# Fitting an antibody Fv to acylphosphatase

A proline in a surface loop of this Bacillota acylphosphatase sits among aromatic and aliphatic side chains from both chains of an antibody Fv.

Target: MITLQLNVYGFVQGVGFRFFTQRLADSYGDLTGFVKNEMDGSVTIEVRGPKQSVMKFVEDVKRSPAPSGHVDRVSITEIVDEKSYNGFKVIGY

Starting Fv: VH: EVKLQESGGGLVQPGGSLKLSCATSGFTVSEYFMYWVRQTPEKRLEWVAYISPSGGLTYYPDTVKGRFTISRDNAKNTLYLQMSRLKSEDTAMYYCARPLRPAGIAYWGQGTTVTVSS VL: DIVLTQSPSSLSASLGDTITITCHASQNDEVVISWYQQKPGNIPKLLIYKVSSLQTGVPSRFSGSGSGTGFTLTISSLQPEDIATYYCQQLANEHLTFGGGTKLEIK

Predicted complex (target, then binder):
């Protein structure tokens, strides 16, 4: 089990990116976390699950989960603290 | 040069089945969502399906969900649409298409005609 | 599903005119509109994406604007080749929708 924070840059707001990210995460069956928009136009994802599933999810995010979106860059940070999440949530601000 | 070529259209009876193919070239197909869009005789544009780059996620409107299946073979640069339990309202020109990144459906094939008639 | 309502359904205008076509979204779900031109006998052609960005090769007399639920395609200095049907399109959630189309004729 690993937990990653992804900071996602590109055309990632206004295209359903958070919704499609949730659908992508749920398709794995073993991922938890959240996705939220940031004020600077980027998206933050925290994802927790088996390493293989998490790393595949990261590659899918780089190709954009949203058909109308585009990802220019993803910054990845491992969260070493123990965290738990209830499912994979869209955080709406 | 991005190129999309549909095939497999034809005349079928109601309740019948048909499989459409779309051959692609000029881009790395595994990097893109791919779409099927149809145009009815009344000239309405209707989305039929789209599929994620890996093929792991597929999306359909309620009008075709459970009857149509989009799939892809990235090694063969080919997109498919399996249509079952066809109805007269499925009569249309069927296009395969590729989006820009970001947004917009910039590349369309010439289409293949499906006619469902008794 | 987000319903896109185009207005007008048909329009007749003179060469050199400026016209506008509107596209109304039934919900404000951070909708991003694309616009397409389909000339008689041709396949659809992308004109505008991301509300206001011109696709490569599209004349600058085409422009897009809007936000929320209201979006507009503007065509200035109408040319004979602008005879076409125009469609708006969105994909803000999983269901992609098109507007009903606006048929443009030139008098």
């Amino acid at each position: 089990m690993i937990t990653l924070q992804l900071n996602v840059y590109g055309f990632v707001q206004g295209v359903g990116f958070r919704f499609f990210t949730q659908r992508l995460a749920d398709s794995y069956g073993d991922l938890t976390g959240f996705v939220k928009n940031e004020m600077d136009g980027s998206v933050t994802i925290e994802v927790r699950g088996p390493k293989q599933s998490v790393m595949k999810f990261v590659e899918d995010v780089k190709r954009s989960p949203a058909p109308s979106g585009h990802v220019d860059r993803v910054s990845i940070t491992e969260i070493v603290d123990e965290k738990s999440y209830n499912g994979f949530k869209v955080i709406g601000y | 040069e991005v190129k999309l070529q549909e095939s497999g259209g034809g005349l079928v009876q109601p309740g019948g089945s048909l499989k459409l193919s779309c051959a692609t070239s000029g881009f790395t197909v595994s990097e893109y969502f791919m779409y099927w869009v149809r145009q009815t005789p009344e000239k309405r544009l209707e989305w039929v399906a789209y599929i994620s780059p890996s093929g792991g996620l597929t999306y359909y409107p309620d009008t075709v969900k459970g009857r149509f299946t989009i799939s892809r073979d990235n090694a063969k640069n080919t997109l498919y649409l399996q249509m079952s339990r066809l109805k007269s309202e499925d009569t249309a020109m069927y296009y395969c298409a590729r989006p820009l990144r970001p947004a917009g459906i910039a590349y369309w094939g010439q289409g293949t005609t499906v006619t469902v008639s008794s | 599903d987000i319903v896109l309502t185009q207005s007008p359904s048909s329009l007749s205008a003179s060469l050199g005119d400026t016209i506008t076509i509107t596209c109304h979204a039934s919900q404000n779900d951070e909708v991003v509109i694309s616009w397409y031109q389909q000339k008689p006998g041709n396949i659809p052609k992308l004109l505008i994406y991301k509300v206001s960005s011109l696709q490569t090769g599209v004349p600058s007399r085409f422009s897009g604007s809007g936000s929320g639920t209201g979006f507009t395609l503007t065509i200035s200095s109408l040319q004979p080749e602008d005879i076409a049907t125009y469609y708006c399109q969105q994909l803000a959630n999983e269901h992609l929708t098109f507007g009903g189309g606006t048929k443009l004729e030139i008098k």

All structures and binding outcomes here are computed predictions, not measurements. Binder residues carry VH or VL and are numbered sequentially along each chain; unprefixed residues, like that proline, P67, are the target's. Each variant is compared with the parent, the best design so far.

## 1. VH S54N

Does VH S54N, in CDR-H2, disrupt association with the target?

Result: No, predicted association is about the same. Serine grazes R63 and asparagine grazes D60, so neither small polar group engages firmly. The parent stays.

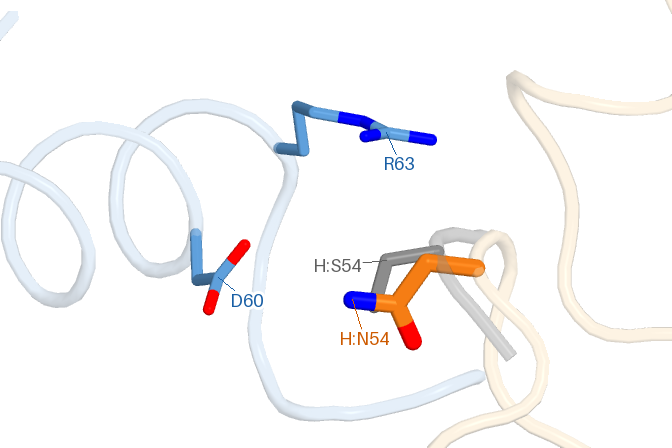
VH S54N near D60 and R63, with the old side chain gray, the new one orange and target residues blue. Here and below, any dashes link polar atoms that lie close in one sampled model; the text follows the consensus of the predictions, so the two can differ.

## 2. VL L91N

Up, down or flat: how does VL L91N, in CDR-L3, affect binding?

Result: Flat, as modelled. Leucine rests against P67, while asparagine only brushes it, V15, G16, F20 and S68. That nonpolar contact seems dispensable by itself, but the swap is not kept.

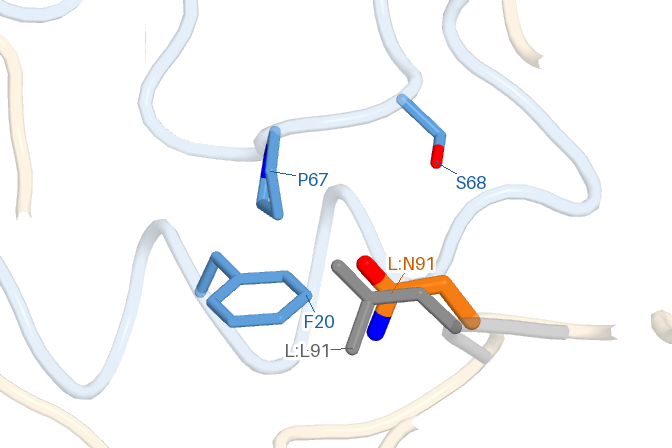
VL L91N with F20, P67 and S68.

## 3. VH A103G

If we introduce VH A103G in CDR-H3, does binding go down?

Result: No, it is predicted to hold steady. The hydrogen bond to S68 runs backbone to backbone, so it survives losing the methyl group. Glycine bonds further with S68, to no clear benefit, and alanine stays.

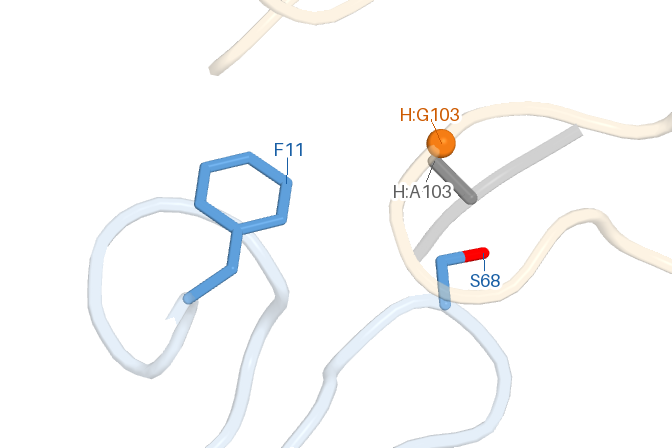
VH A103G with F11 and S68.

## 4. VH P102V

Does VH P102V, in CDR-H3, disrupt association?

Result: Yes, predicted association weakens. Proline lies against F11, G69 and H70. The valine variant cannot be placed reliably, so a poor fit for its branched side chain is only a guess.

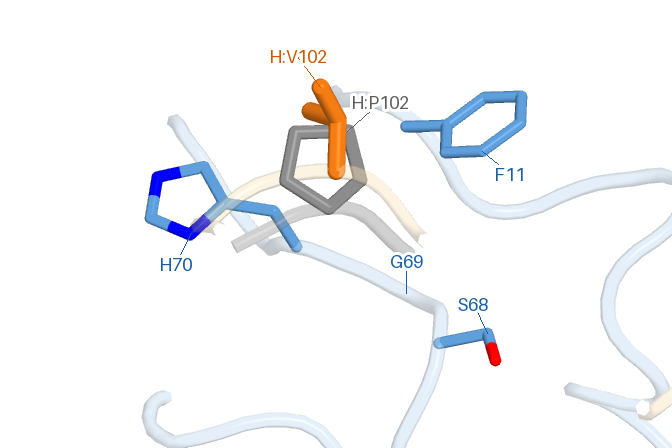
VH P102V with F11, S68, G69 and H70.

## 5. VH L57F

Which way does VH L57F, in CDR-H2, move binding?

Result: The prediction is flat. Leucine touches L24, and the larger ring also reaches R23 and S27. This helix face apparently has room for bulk without rewarding it, so leucine remains.

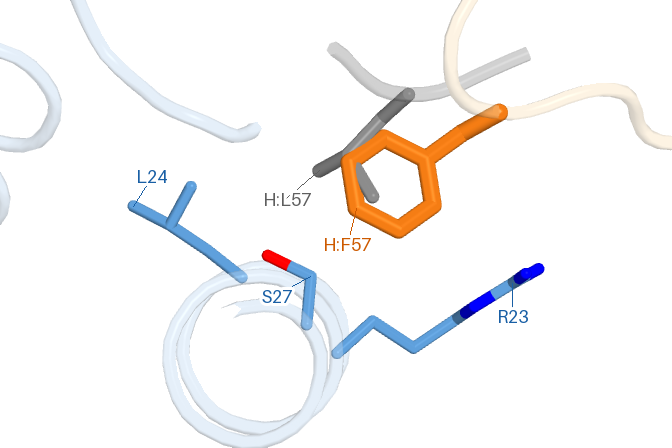
VH L57F with R23, L24 and S27.

## 6. VH L57R and VH R101L

If we introduce VH L57R with VH R101L in CDR-H3, does binding drop?

Result: Yes, predicted binding drops sharply. The parent sets VH L57 against L24 and VH R101 against H70; the variant's placement is uncertain. New charge beside a nonpolar residue could hurt, as could losing the CDR-H3 arginine.

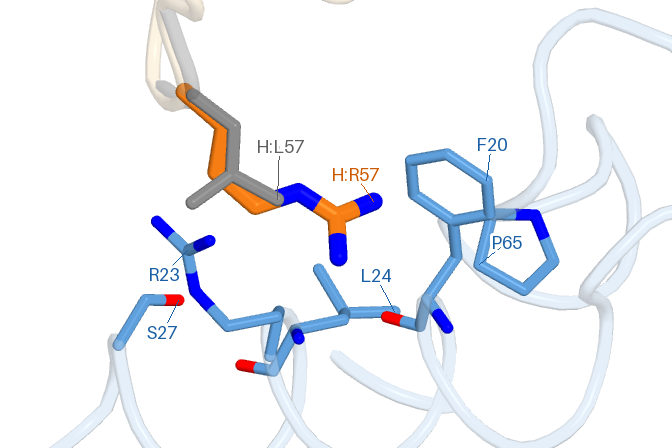
VH L57R, laid onto the parent's pose, with F20, R23, L24, S27 and P65.

## 7. VH P102N

Does VH P102N disrupt association?

Result: Yes, modelled association falls, with no dependable structure to inspect. Polar asparagine, like nonpolar valine, is a poor substitute beside F11, G69 and H70, suggesting that shape matters more than polarity.

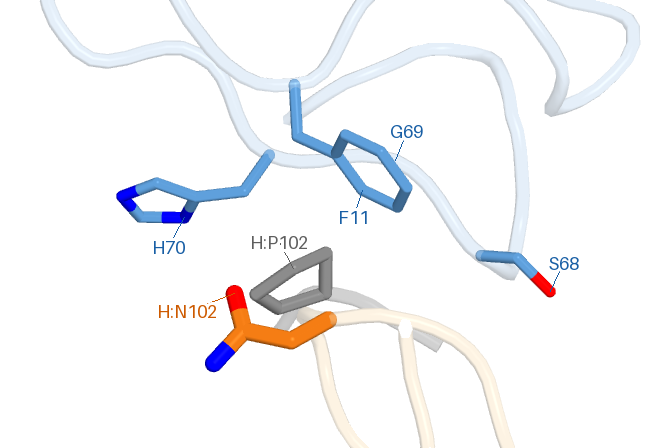
VH P102N with F11, S68, G69 and H70.

## 8. VL V32L and VL L91V

Up, down or flat: what does VL V32L, in CDR-L1, do alongside VL L91V?

Result: Down, in the prediction. The parent's VL V32 meets F11 and G14, and VL L91 meets P67. Both swaps stay hydrophobic but change shape; the new contacts are unresolved, and neither swap can be singled out.

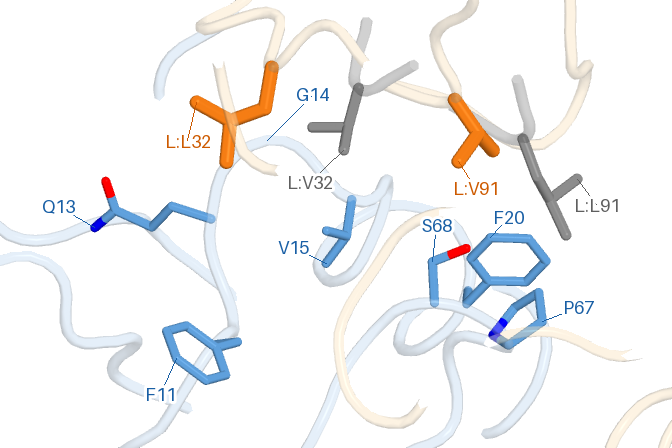
VL L91V and VL V32L with F11, Q13, G14, V15, F20, P67 and S68.

## 9. VH S54R and VH P102G

If we combine VH S54R and VH P102G, does binding go down?

Result: No, predicted binding rises, and this variant becomes the parent. Where serine only skimmed R63, arginine forms a salt bridge with D60 and a hydrogen bond to Y28, despite R63's like charge nearby. Glycine trades proline's packing for light contact with S68, G69 and H70. Charge pairing, a freer loop or both may be responsible.

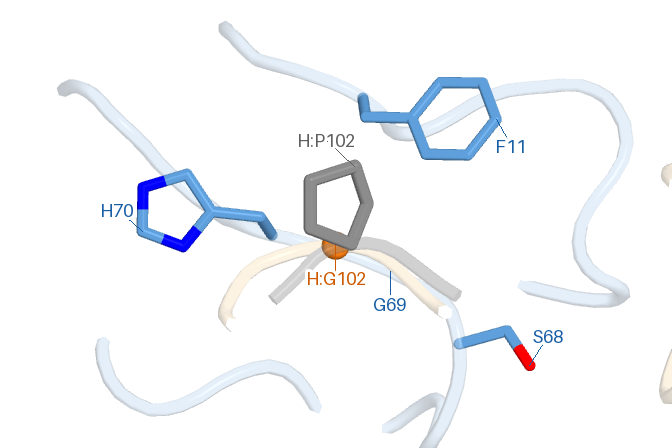
VH P102G with F11, S68, G69 and H70.

## 10. VH L57I and VH R101L

Does VH L57I with VH R101L disrupt association?

Result: Yes, predicted association is severely weakened, and no trustworthy placement emerges. In this parent, VH L57 contacts R23 and L24, while VH R101 hydrogen-bonds to H70 and pairs with D72. Leucine can make neither polar link. Suspicion falls on VH R101L, shared with variant 6, though it is not tested alone.

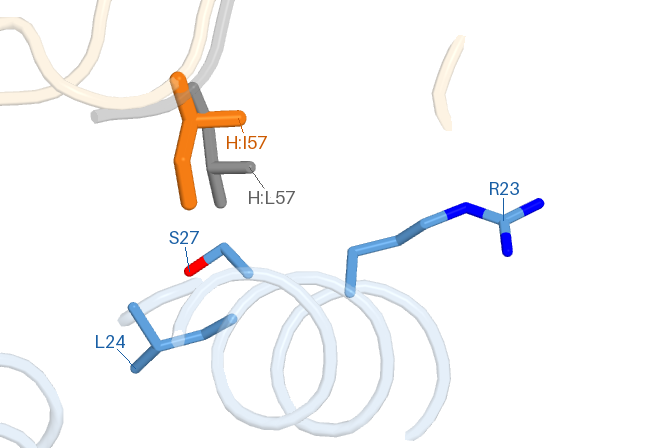
VH L57I with R23, L24 and S27.

## 11. VH P99S

Which way does VH P99S, in CDR-H3, move binding?

Result: Up, as computed, giving a new parent. Neither residue steadily touches the target, and VH R54 loses its bond to Y28, so contacts do not explain the gain. Removing proline's backbone constraint may help the loop settle.

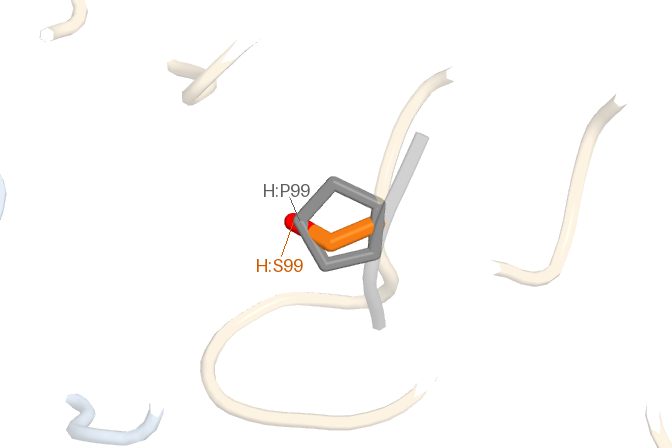
VH P99S, with no target residue close enough to draw.

## 12. VH T58I

If we introduce VH T58I in CDR-H2, does binding fall?

Result: No, modelled binding holds steady. Neither side chain has lasting target contact, so polarity here probably matters little. Threonine stays.

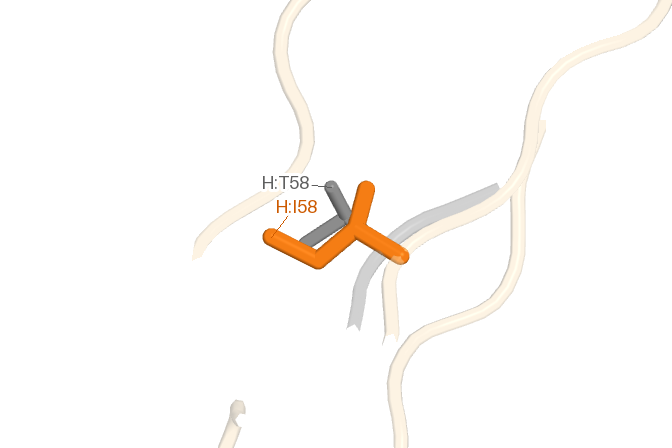
VH T58I, with no target residue in drawing range.

## 13. VH G102R and VL L91A

Does VH G102R with VL L91A disrupt association?

Result: Yes, predicted association drops steeply. Arginine leans on H70 where glycine lightly skirted P67 through H70. Alanine gives up leucine's P67 packing and backbone hydrogen bond to S68, now merely brushing S68. Added bulk on one side of this target loop and lost support on the other could both contribute.

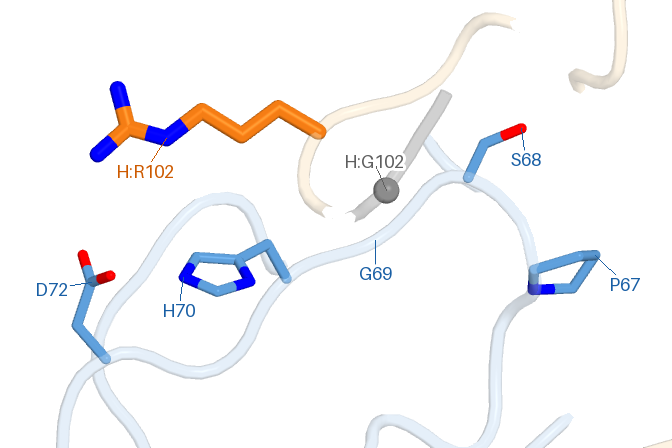
VH G102R with P67, S68, G69, H70 and D72.

## 14. VH S30G and VL H95Y

Up, down or flat: how do VH S30G, in CDR-H1, and VL H95Y, in CDR-L3, affect binding?

Result: Up, by prediction, and both carry forward. Glycine loses serine's backbone hydrogen bond to R63, and VL position 95 has no steady target contact either way. However, VL V32 now meets V15 and S68, and VL L91 reaches F20. This suggests an indirect improvement in fit, attributable only to the pair.

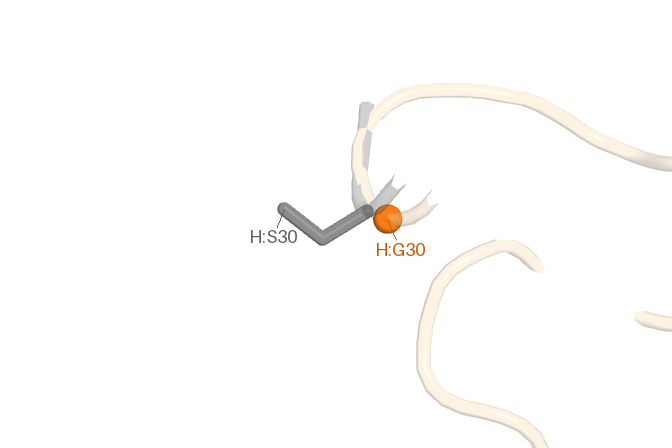
VH S30G, with no target residue near enough to show.

## 15. VH E31D

If we introduce VH E31D in CDR-H1, does binding go down?

Result: No, it is expected to stay level. The shorter aspartate loses packing against R63 but keeps the salt bridge, suggesting that charge matters more than length. Glutamate is retained.

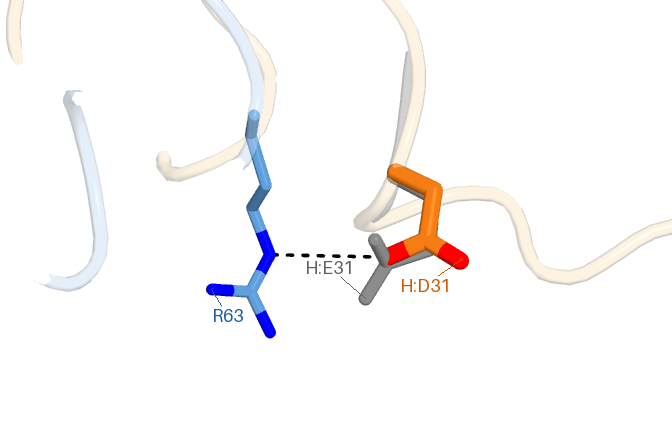
VH E31D with R63.

## 16. VH F33W and VH R101P

Does VH F33W, in CDR-H1, together with VH R101P disrupt association?

Result: Yes, predicted association falls greatly. Tryptophan keeps phenylalanine's contacts with P65, A66 and P67 and adds a hydrogen bond to the S64 backbone. Proline still touches H70 but lacks arginine's charge and flexibility. Elsewhere, packing against R63 diminishes and VL E30 loses its bond to the G16 backbone. Either swap could be responsible.

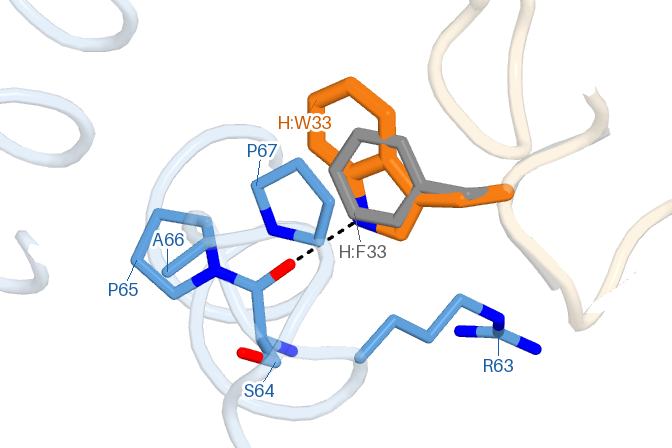
VH F33W with R63, S64, P65, A66 and P67.

## The resulting design

Variant 14 is the best overall, carrying VH S30G, S54R, P99S and P102G, plus VL H95Y. Its predicted binding is far better than the start's, with a confidently modelled interface.

Final Fv: VH: EVKLQESGGGLVQPGGSLKLSCATSGFTVGEYFMYWVRQTPEKRLEWVAYISPRGGLTYYPDTVKGRFTISRDNAKNTLYLQMSRLKSEDTAMYYCARSLRGAGIAYWGQGTTVTVSS VL: DIVLTQSPSSLSASLGDTITITCHASQNDEVVISWYQQKPGNIPKLLIYKVSSLQTGVPSRFSGSGSGTGFTLTISSLQPEDIATYYCQQLANEYLTFGGGTKLEIK

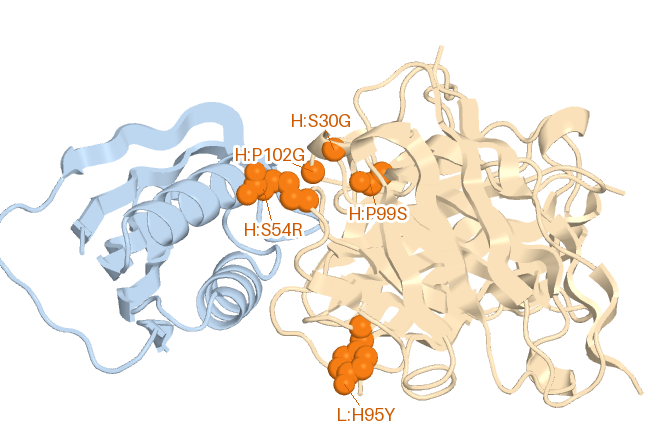
The final complex, target pale blue and binder pale orange, with side chains changed from the start as orange spheres.

## What this target wants

The predictions favor nonpolar cover over the P65–P67 loop, from VH F33, VH Y50 and VL L91. VH Y59 and VH L57 extend that cover to F20 and L24, while VL V32 meets V15 and VL K50 meets F11.

They also favor complementary charges around this patch: VH E31 (or aspartate) for R63, VH R54 for D60, VL E30 for R18 and VL E94 for R23. Several of these positions are never varied, so their roles rest on modelled contacts alone.

In CDR-H3, the favored arrangement is VH S99, R101 and G102, with arginine beside H70. Avoid replacing that arginine: every variant doing so has much weaker predicted binding, although each carries a second swap. At VH position 102, valine and asparagine are disfavored, as is arginine when paired with VL L91A.